A binder for this site on the tail tube GTA-gp10-like protein of Hyphomicrobiales faced a problem of mixed chemistry. Aromatic and aliphatic side chains on the target's helices lay among charged and amide groups, and covering such a surface means shielding its hydrocarbon from water while leaving its polar atoms with partners. All structures and binding outcomes described here were computed, and none was measured.

The target sequence was: MSTLSVNGARGEVALRVGGVDLVIAAEIGRLAAVSTALECKSFIDLYQRLLGAEVAATMAAIQHLTVKGDAGQAVQELRLTDFTACKNAFTAALMHHVGEDAGKDAAVKEGETATKKSPSPSETG

The starting design, a 67-residue minibinder, was: SDEAMIAEAERMLERAAREGPGYEEEIRMLREGFRRARAIASPARRSEKLSDNLIVAKLMERKIASQ

Folding the sequences together gives this model.
Amino acid sequence: MSTLSVNGARGEVALRVGGVDLVIAAEIGRLAAVSTALECKSFIDLYQRLLGAEVAATMAAIQHLTVKGDAGQAVQELRLTDFTACKNAFTAALMHHVGEDAGKDAAVKEGETATKKSPSPSETG
Amino acid sequence: SDEAMIAEAERMLERAAREGPGYEEEIRMLREGFRRARAIASPARRSEKLSDNLIVAKLMERKIASQ
Repeated sequence: MSTLSVNGARGEVALRVGGVDLVIAAEIGRLAAVSTALECKSFIDLYQRLLGAEVAATMAAIQHLTVKGDAGQAVQELRLTDFTACKNAFTAALMHHVGEDAGKDAAVKEGETATKKSPSPSETG
Repeated sequence: SDEAMIAEAERMLERAAREGPGYEEEIRMLREGFRRARAIASPARRSEKLSDNLIVAKLMERKIASQ
């Protein structure tokens, strides 16, 4: 637990909420759990709410997307200043896992990929 | 720019309509999201919401491509 290994090749993303270190992944089953918890009408509804930084959506995502770390404690320590980090982590996880076999450079960051070419900061500039 | 994001979104949605049979509801919802974002009076909030919806459009495009 002292070190949370992050498997970027499997789409895992590090996320720190309050004082809690987590690793999240947007696996299909976990996304389905978030969608159910939020009563989403479609996967578009789910994505729009996660990227919209809604409180309920952020909490549900922390609870269901966490593969390592204490998600419950993270939800309790969640602060307004954490929402940007959460949104960025959810975006990265979604971009990697959705269309995982596609691996498009533009999909992760225009001009970079998180899983195949980025976040190798020295590779491309 | 907002105009660049809107133009990109239009291209992506048109592509999704051709390549994603069965995604008509999702495309409609996403078009609605862009319509709402464009109506936001605050320029900063409008740009942020357009950017959010563009990311969602990219996620939809990837899902269609992976089907």

In the binder's third helix, Ile55, Val56 and Leu59 covered a patch that included target Tyr47, Leu51, Leu94 and Met95. Its second helix lay against target Phe43, Ile44 and Asp45. Each mutant was made from the current lead, initially this design, and compared with it.

The first mutant changed Val56 to Ile, Leu59 to Met and Ser66 to Asn in the third helix. Val56 had touched target Ile44, Tyr47 and Gln48, Leu59 had met target Tyr47, Leu94, Met95 and Val98, and Ser66 had no regular partner. Predicted affinity rose, and this became the current lead. Ile56 additionally reached target Leu51, Met59 added target Thr91, and Asn66 hydrogen-bonded to the backbone of target Ala102. Fuller packing plausibly helped, although no mutation could be credited individually.

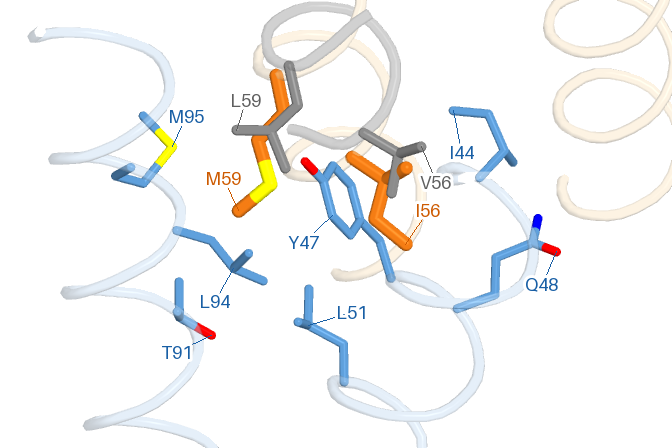
Val56 to Ile and Leu59 to Met, with old side chains gray, new ones orange, and target residues including Tyr47, Leu51 and Thr91 blue. The close-ups each come from a single predicted structure, whose polar contacts are dashed; the text counts only contacts that most of the models share.

Met29 to Leu, in the second helix, was next combined with Asp52 to Asn and Ile56 to Val in the third. Met29 had rested on target Ile44 and Asp45, with a backbone hydrogen bond to target Gln48. Asp52 had formed a salt bridge with target Lys87 and, like Ile56, touched target Leu51. Predicted affinity fell sharply, and no reliable binding geometry emerged to explain why.

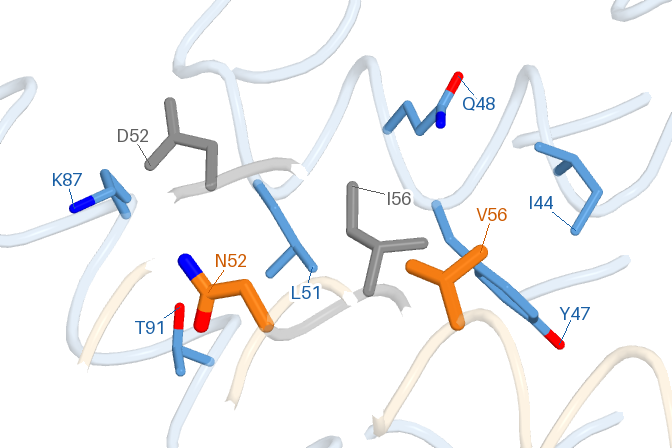
Ile56 to Val and Asp52 to Asn near target Tyr47, Leu51 and Lys87.

Asp52 to Asn alone neutralized the partner of target Lys87. Predicted affinity fell. Asn52 stayed against target Leu51 and hydrogen-bonded to its backbone, which apparently did not repay the lost charge pairing.

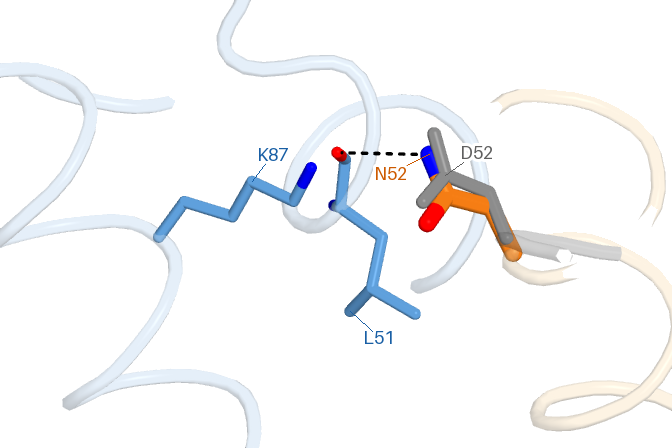
Asp52 to Asn beside target Leu51 and Lys87.

Another third-helix mutant carried Glu48 to Leu, Lys49 to Asp and Met60 to Pro. Glu48 had also paired with target Lys87, Lys49 had grazed target Gly52, and Met60 had covered target Phe43 and Ile44. The fall in predicted affinity was large, and the binder's placement became uncertain. Proline, lacking a backbone amide hydrogen, may have disrupted the helix, compounding the loss of the salt bridge.

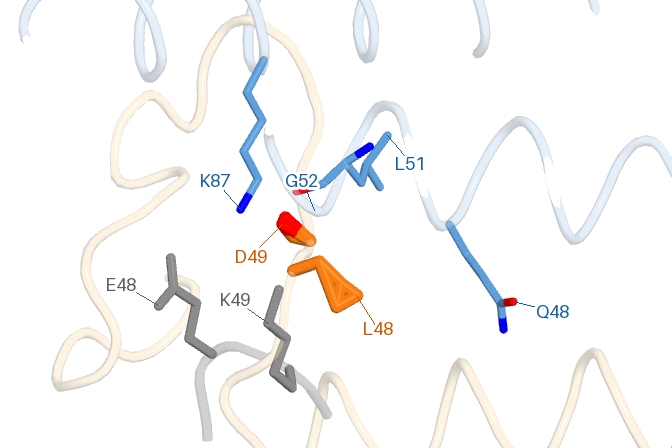
Glu48 to Leu and Lys49 to Asp, overlaid on the earlier pose, near target Gly52 and Lys87.

Lys49 to His, Asn53 to His and Ile55 to Tyr altered residues that had, respectively, brushed target Gly52, hydrogen-bonded to target Gln48 and leaned on target Leu51. Predicted affinity fell steeply. No dependable complex was obtained, so crowding by the new rings remained a conjecture.

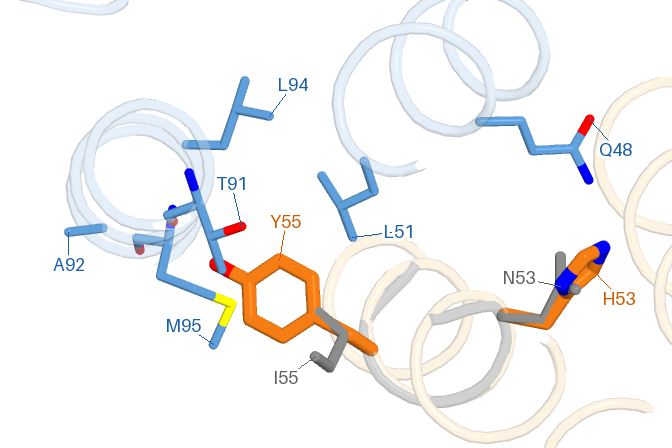
Ile55 to Tyr and Asn53 to His, overlaid on the earlier pose, near target Gln48, Leu51 and Thr91.

Ala9 to Gly, at a first-helix position without lasting target contact, accompanied Met29 to Leu and Asp52 to Asn, whose original partners included target Asp45 and Lys87, respectively. Predicted affinity fell a long way. Leu29 kept only target Ile44, Asn52 hydrogen-bonded to target Lys87, and binder Tyr23 and Glu26 left target Phe43. Glycine may have loosened the fold, adding to these losses.

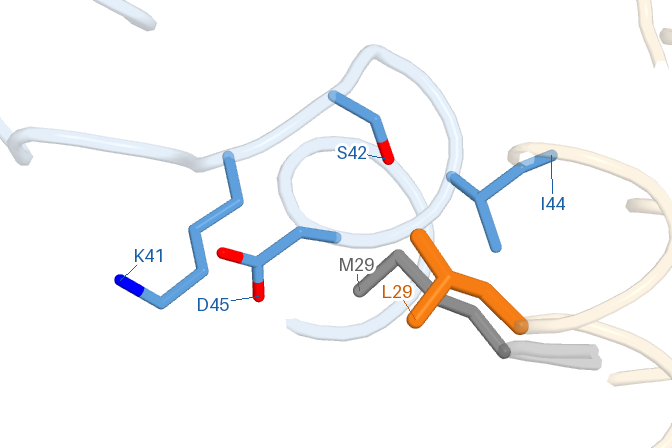
Met29 to Leu near target Ser42, Ile44 and Asp45.

Met29 to Leu was then made by itself, opposite target Ile44, Asp45 and Gln48. The result was a fall in predicted affinity. Leu29 preserved those contacts, but the binder shifted: Glu26 lost target Phe43, Met59 lost target Met95, Ile55 traded target Leu51 for Met95, and Lys49 approached the like-charged target Lys87. The cost seemed to lie in this repositioning.

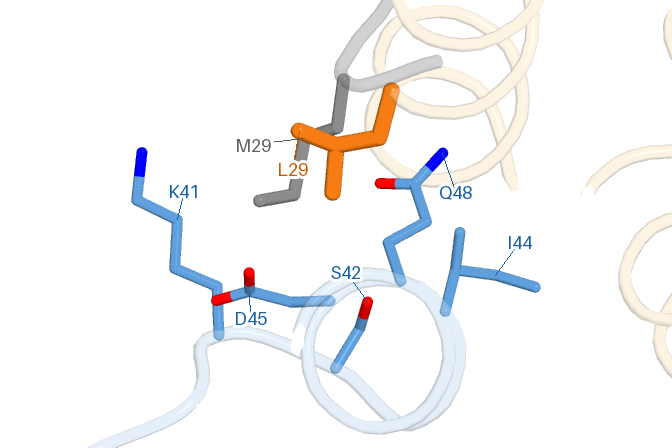
Met29 to Leu with target Ile44, Asp45 and Gln48.

Glu26 to Leu and Gly33 to Tyr, in the second helix, came with Met59 to Phe. Glu26 had lain against target Phe43 and Ile44, Gly33 had skimmed target Gln48, and Met59 had filled the patch around target Tyr47 and Met95. Predicted affinity fell heavily, leaving no trustworthy arrangement. Rigid rings may have fitted poorly where tiny or flexible residues had been.

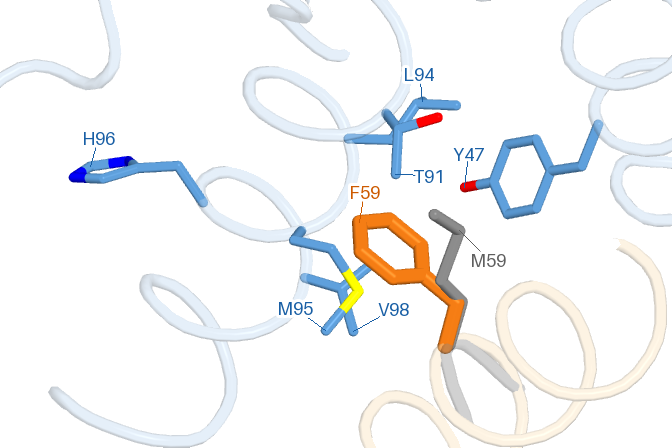
Met59 to Phe, overlaid on the earlier pose, among target Tyr47, Leu94, Met95 and Val98.

Leu30 to Val, Ile55 to His and Arg62 to Phe replaced side chains touching target Ile44, Leu51 and Val98, respectively. A large fall in predicted affinity followed. The complex was too uncertain to interpret, though shorter valine and more polar histidine could have weakened hydrophobic packing.

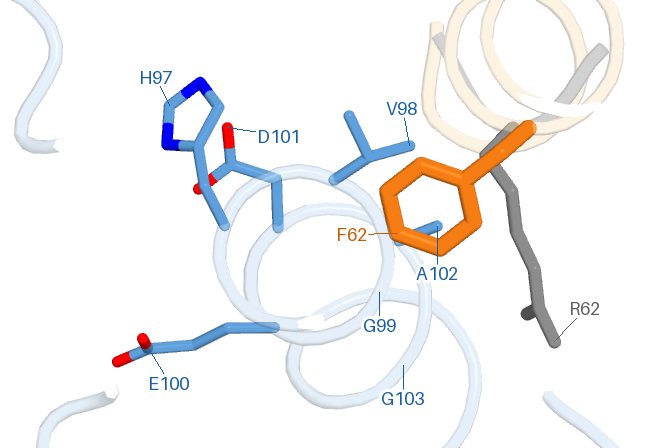
Arg62 to Phe, overlaid on the earlier pose, near target Val98 and Ala102.

Tyr23 to Leu, in a binder loop against target Phe43, was joined by Asp52 to Leu and Ile55 to Thr, both beside target Leu51. Predicted affinity fell markedly, and the binder could not be placed with confidence. Removing the Asp52 charge opposite target Lys87 probably contributed.

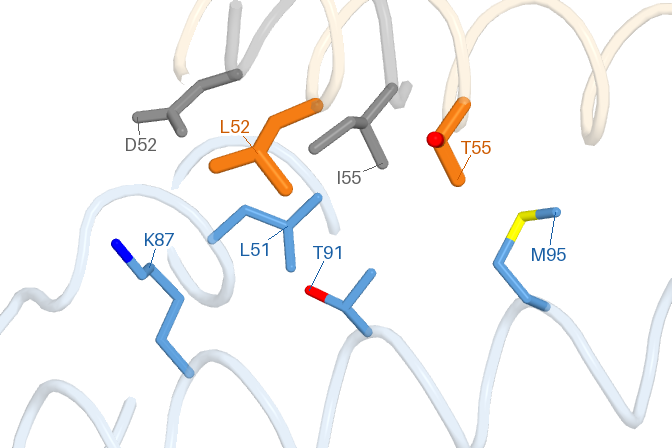
Asp52 to Leu and Ile55 to Thr near target Leu51, Lys87 and Thr91.

The next mutations were Glu26 to Val, Leu30 to Met and Ile55 to Met. Glu26 and Leu30 had shared target Ile44, while Ile55 had met target Leu51. Predicted affinity fell far below that of the current lead. Without a credible complex the cause stayed open, although valine's low helix propensity was one candidate.

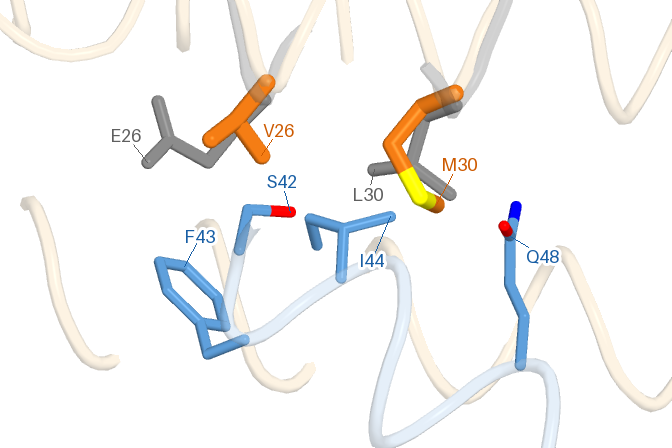
Glu26 to Val and Leu30 to Met, overlaid on the earlier pose, near target Phe43 and Ile44.

Glu26 to Met, Arg36 to Leu and Asn66 to Tyr involved, in turn, packing against target Phe43 and Ile44, a glancing contact with target Gln48, and the hydrogen bond to target Ala102. Predicted affinity fell greatly, with no well-defined binding mode. Replacing these polar residues with more hydrophobic ones seemed not to suit the edge of the site.

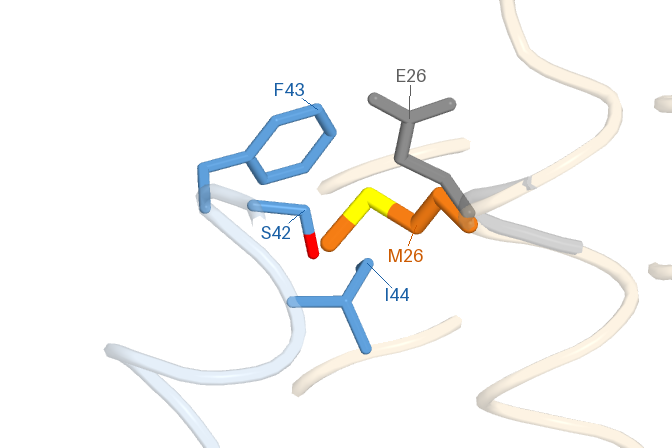
Glu26 to Met, overlaid on the earlier pose, beside target Ser42, Phe43 and Ile44.

Asp52 to Asn, opposite target Lys87, recurred with Ala57 to Leu and Lys63 to Met. Ala57 had no persistent partner, whereas Lys63 had spanned target Phe43 and Val98. This mutant's predicted affinity fell. Leu57 remained unengaged, Met63 retained only target Phe43, and Asn52 hydrogen-bonded to target Lys87 and the backbone of target Leu51. Neutral bonds again appeared to be a poor substitute for the salt bridge.

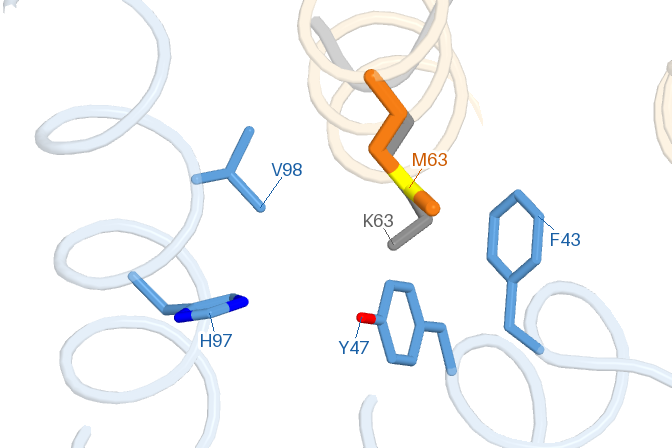
Lys63 to Met near target Phe43 and Val98.

Asn53 to Gln lengthened by one methylene the side chain that had hydrogen-bonded to target Gln48. Predicted affinity rose, making this the current lead. Gln53 kept the bond as the binder shifted and its Lys63 left target Val98. The longer reach may have allowed a more comfortable seating, but the contacts alone did not explain the gain.

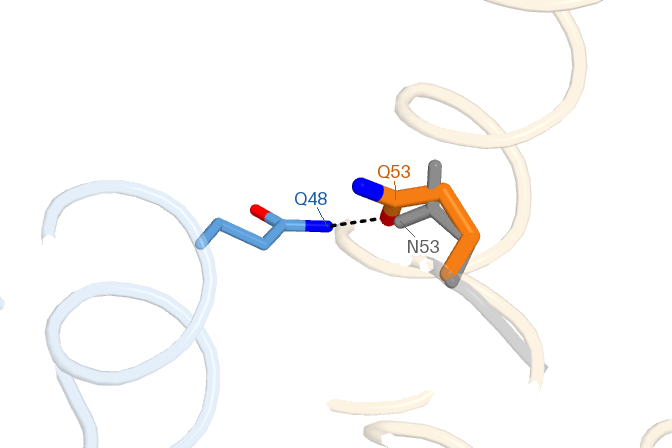
Asn53 to Gln beside target Gln48, with the old binder overlaid on the new pose.

On this background, Met29 to Lys was combined with Asp52 to Asn and Lys58 to Glu. Met29 had contacted target Asp45 and Gln48, Asp52 had still paired with target Lys87, and Lys58 had no stable contact. There was a fall in predicted affinity. In a shifted complex, Lys29 added target Ile44, Glu58 scarcely reached target Met95, and Asn52 hydrogen-bonded to target Leu51 and Lys87. The missing salt bridge was again a likely contributor.

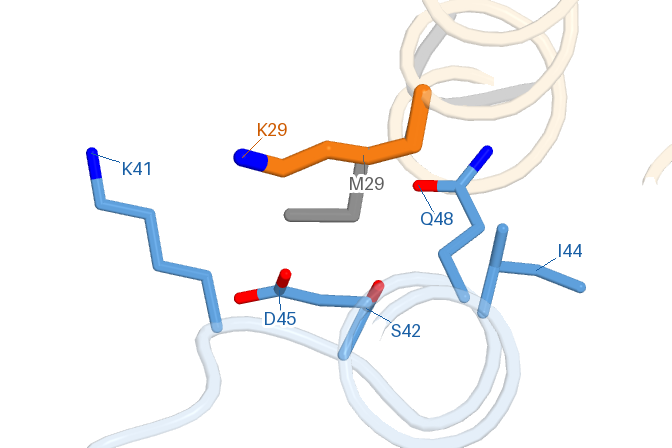
Met29 to Lys near target Ile44, Asp45 and Gln48, with the old binder overlaid on the new pose.

Tyr23 to Ile and Lys63 to Ile, both at contacts with target Phe43, accompanied Ile55 to Trp, at a position now touching target Thr91. Predicted affinity fell substantially. Trp55 spread across target Tyr47, Leu51, Leu94 and Met95, while Met59 lost target Leu94. Ile63 held target Phe43, but Ile23 did not. The indole may have competed with Met59 for space as the loop lost its aromatic contact.

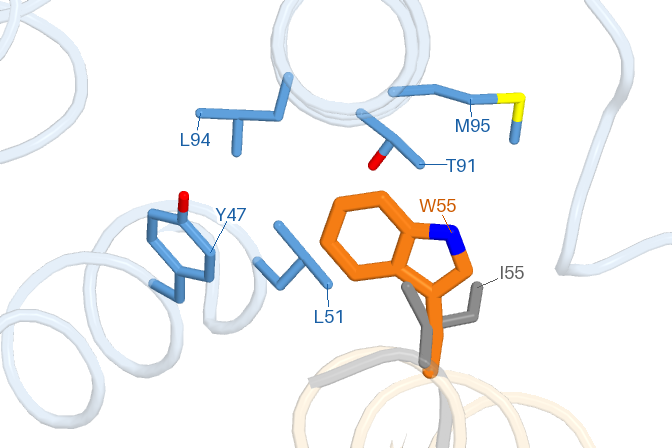
Ile55 to Trp among target Tyr47, Leu51, Leu94 and Met95, with the old binder overlaid on the new pose.

Glu25 to Lys, in the second helix, was made with Met29 to Leu and Met60 to Leu. Glu25 had lacked a consistent partner, Met29 had met target Asp45 and Gln48, and Met60 had touched target Phe43 and Ile44. Predicted affinity rose, and all three mutations were kept. Lys25 hydrogen-bonded to the backbone of target Lys41, Leu29 added target Ile44, and Leu60 retained only target Phe43. Since Leu29 alone had been unfavorable, its effect probably depended on the accompanying mutations or on Gln53.

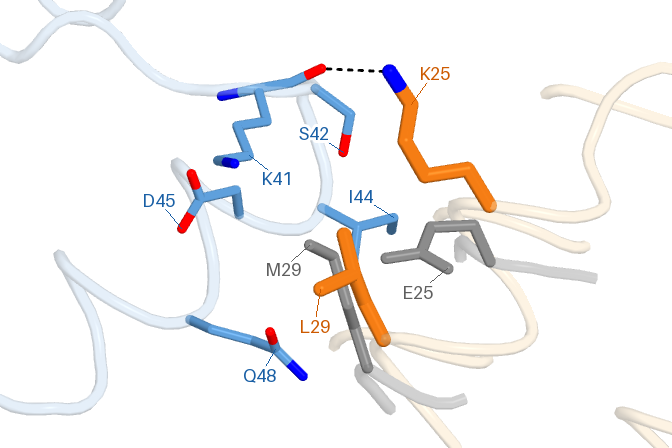
Met29 to Leu and Glu25 to Lys near target Lys41, Ile44 and Asp45.

This mutant was the best overall, with a confidently modelled interface and predicted affinity far above that of the start. It had acquired Lys25, Leu29, Gln53, Ile56, Met59, Leu60 and Asn66, giving the sequence: SDEAMIAEAERMLERAAREGPGYEKEIRLLREGFRRARAIASPARRSEKLSDQLIIAKMLERKIANQ

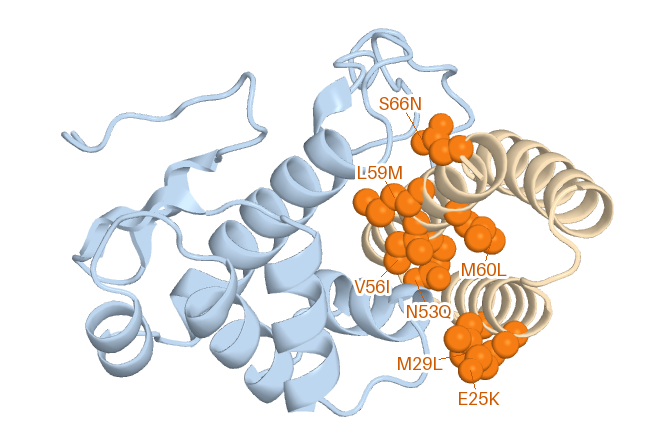
The final complex, with the target pale blue, the binder pale orange and side chains that differ from the start as orange spheres.

Taken together, the predictions favored a binder with medium-sized hydrophobic side chains at its center: Ile56 and Met59 over target Tyr47, Leu51, Leu94 and Met95, Leu29 and Leu30 on target Ile44, and Leu60 on target Phe43, flanked by binder Tyr23, Glu26 and Lys63. Around these they favored acidic residues at binder positions 48 and 52 facing target Lys87, glutamine at 53 for target Gln48, and possibly lysine at 25 for the backbone of target Lys41. Single mutations supported Asp52 and Gln53 most directly. The predictions argued against neutralizing Asp52 and, less certainly because mutations came in groups, against proline in the third helix, rings at positions 55 and 59, and hydrophobic replacements for Glu26.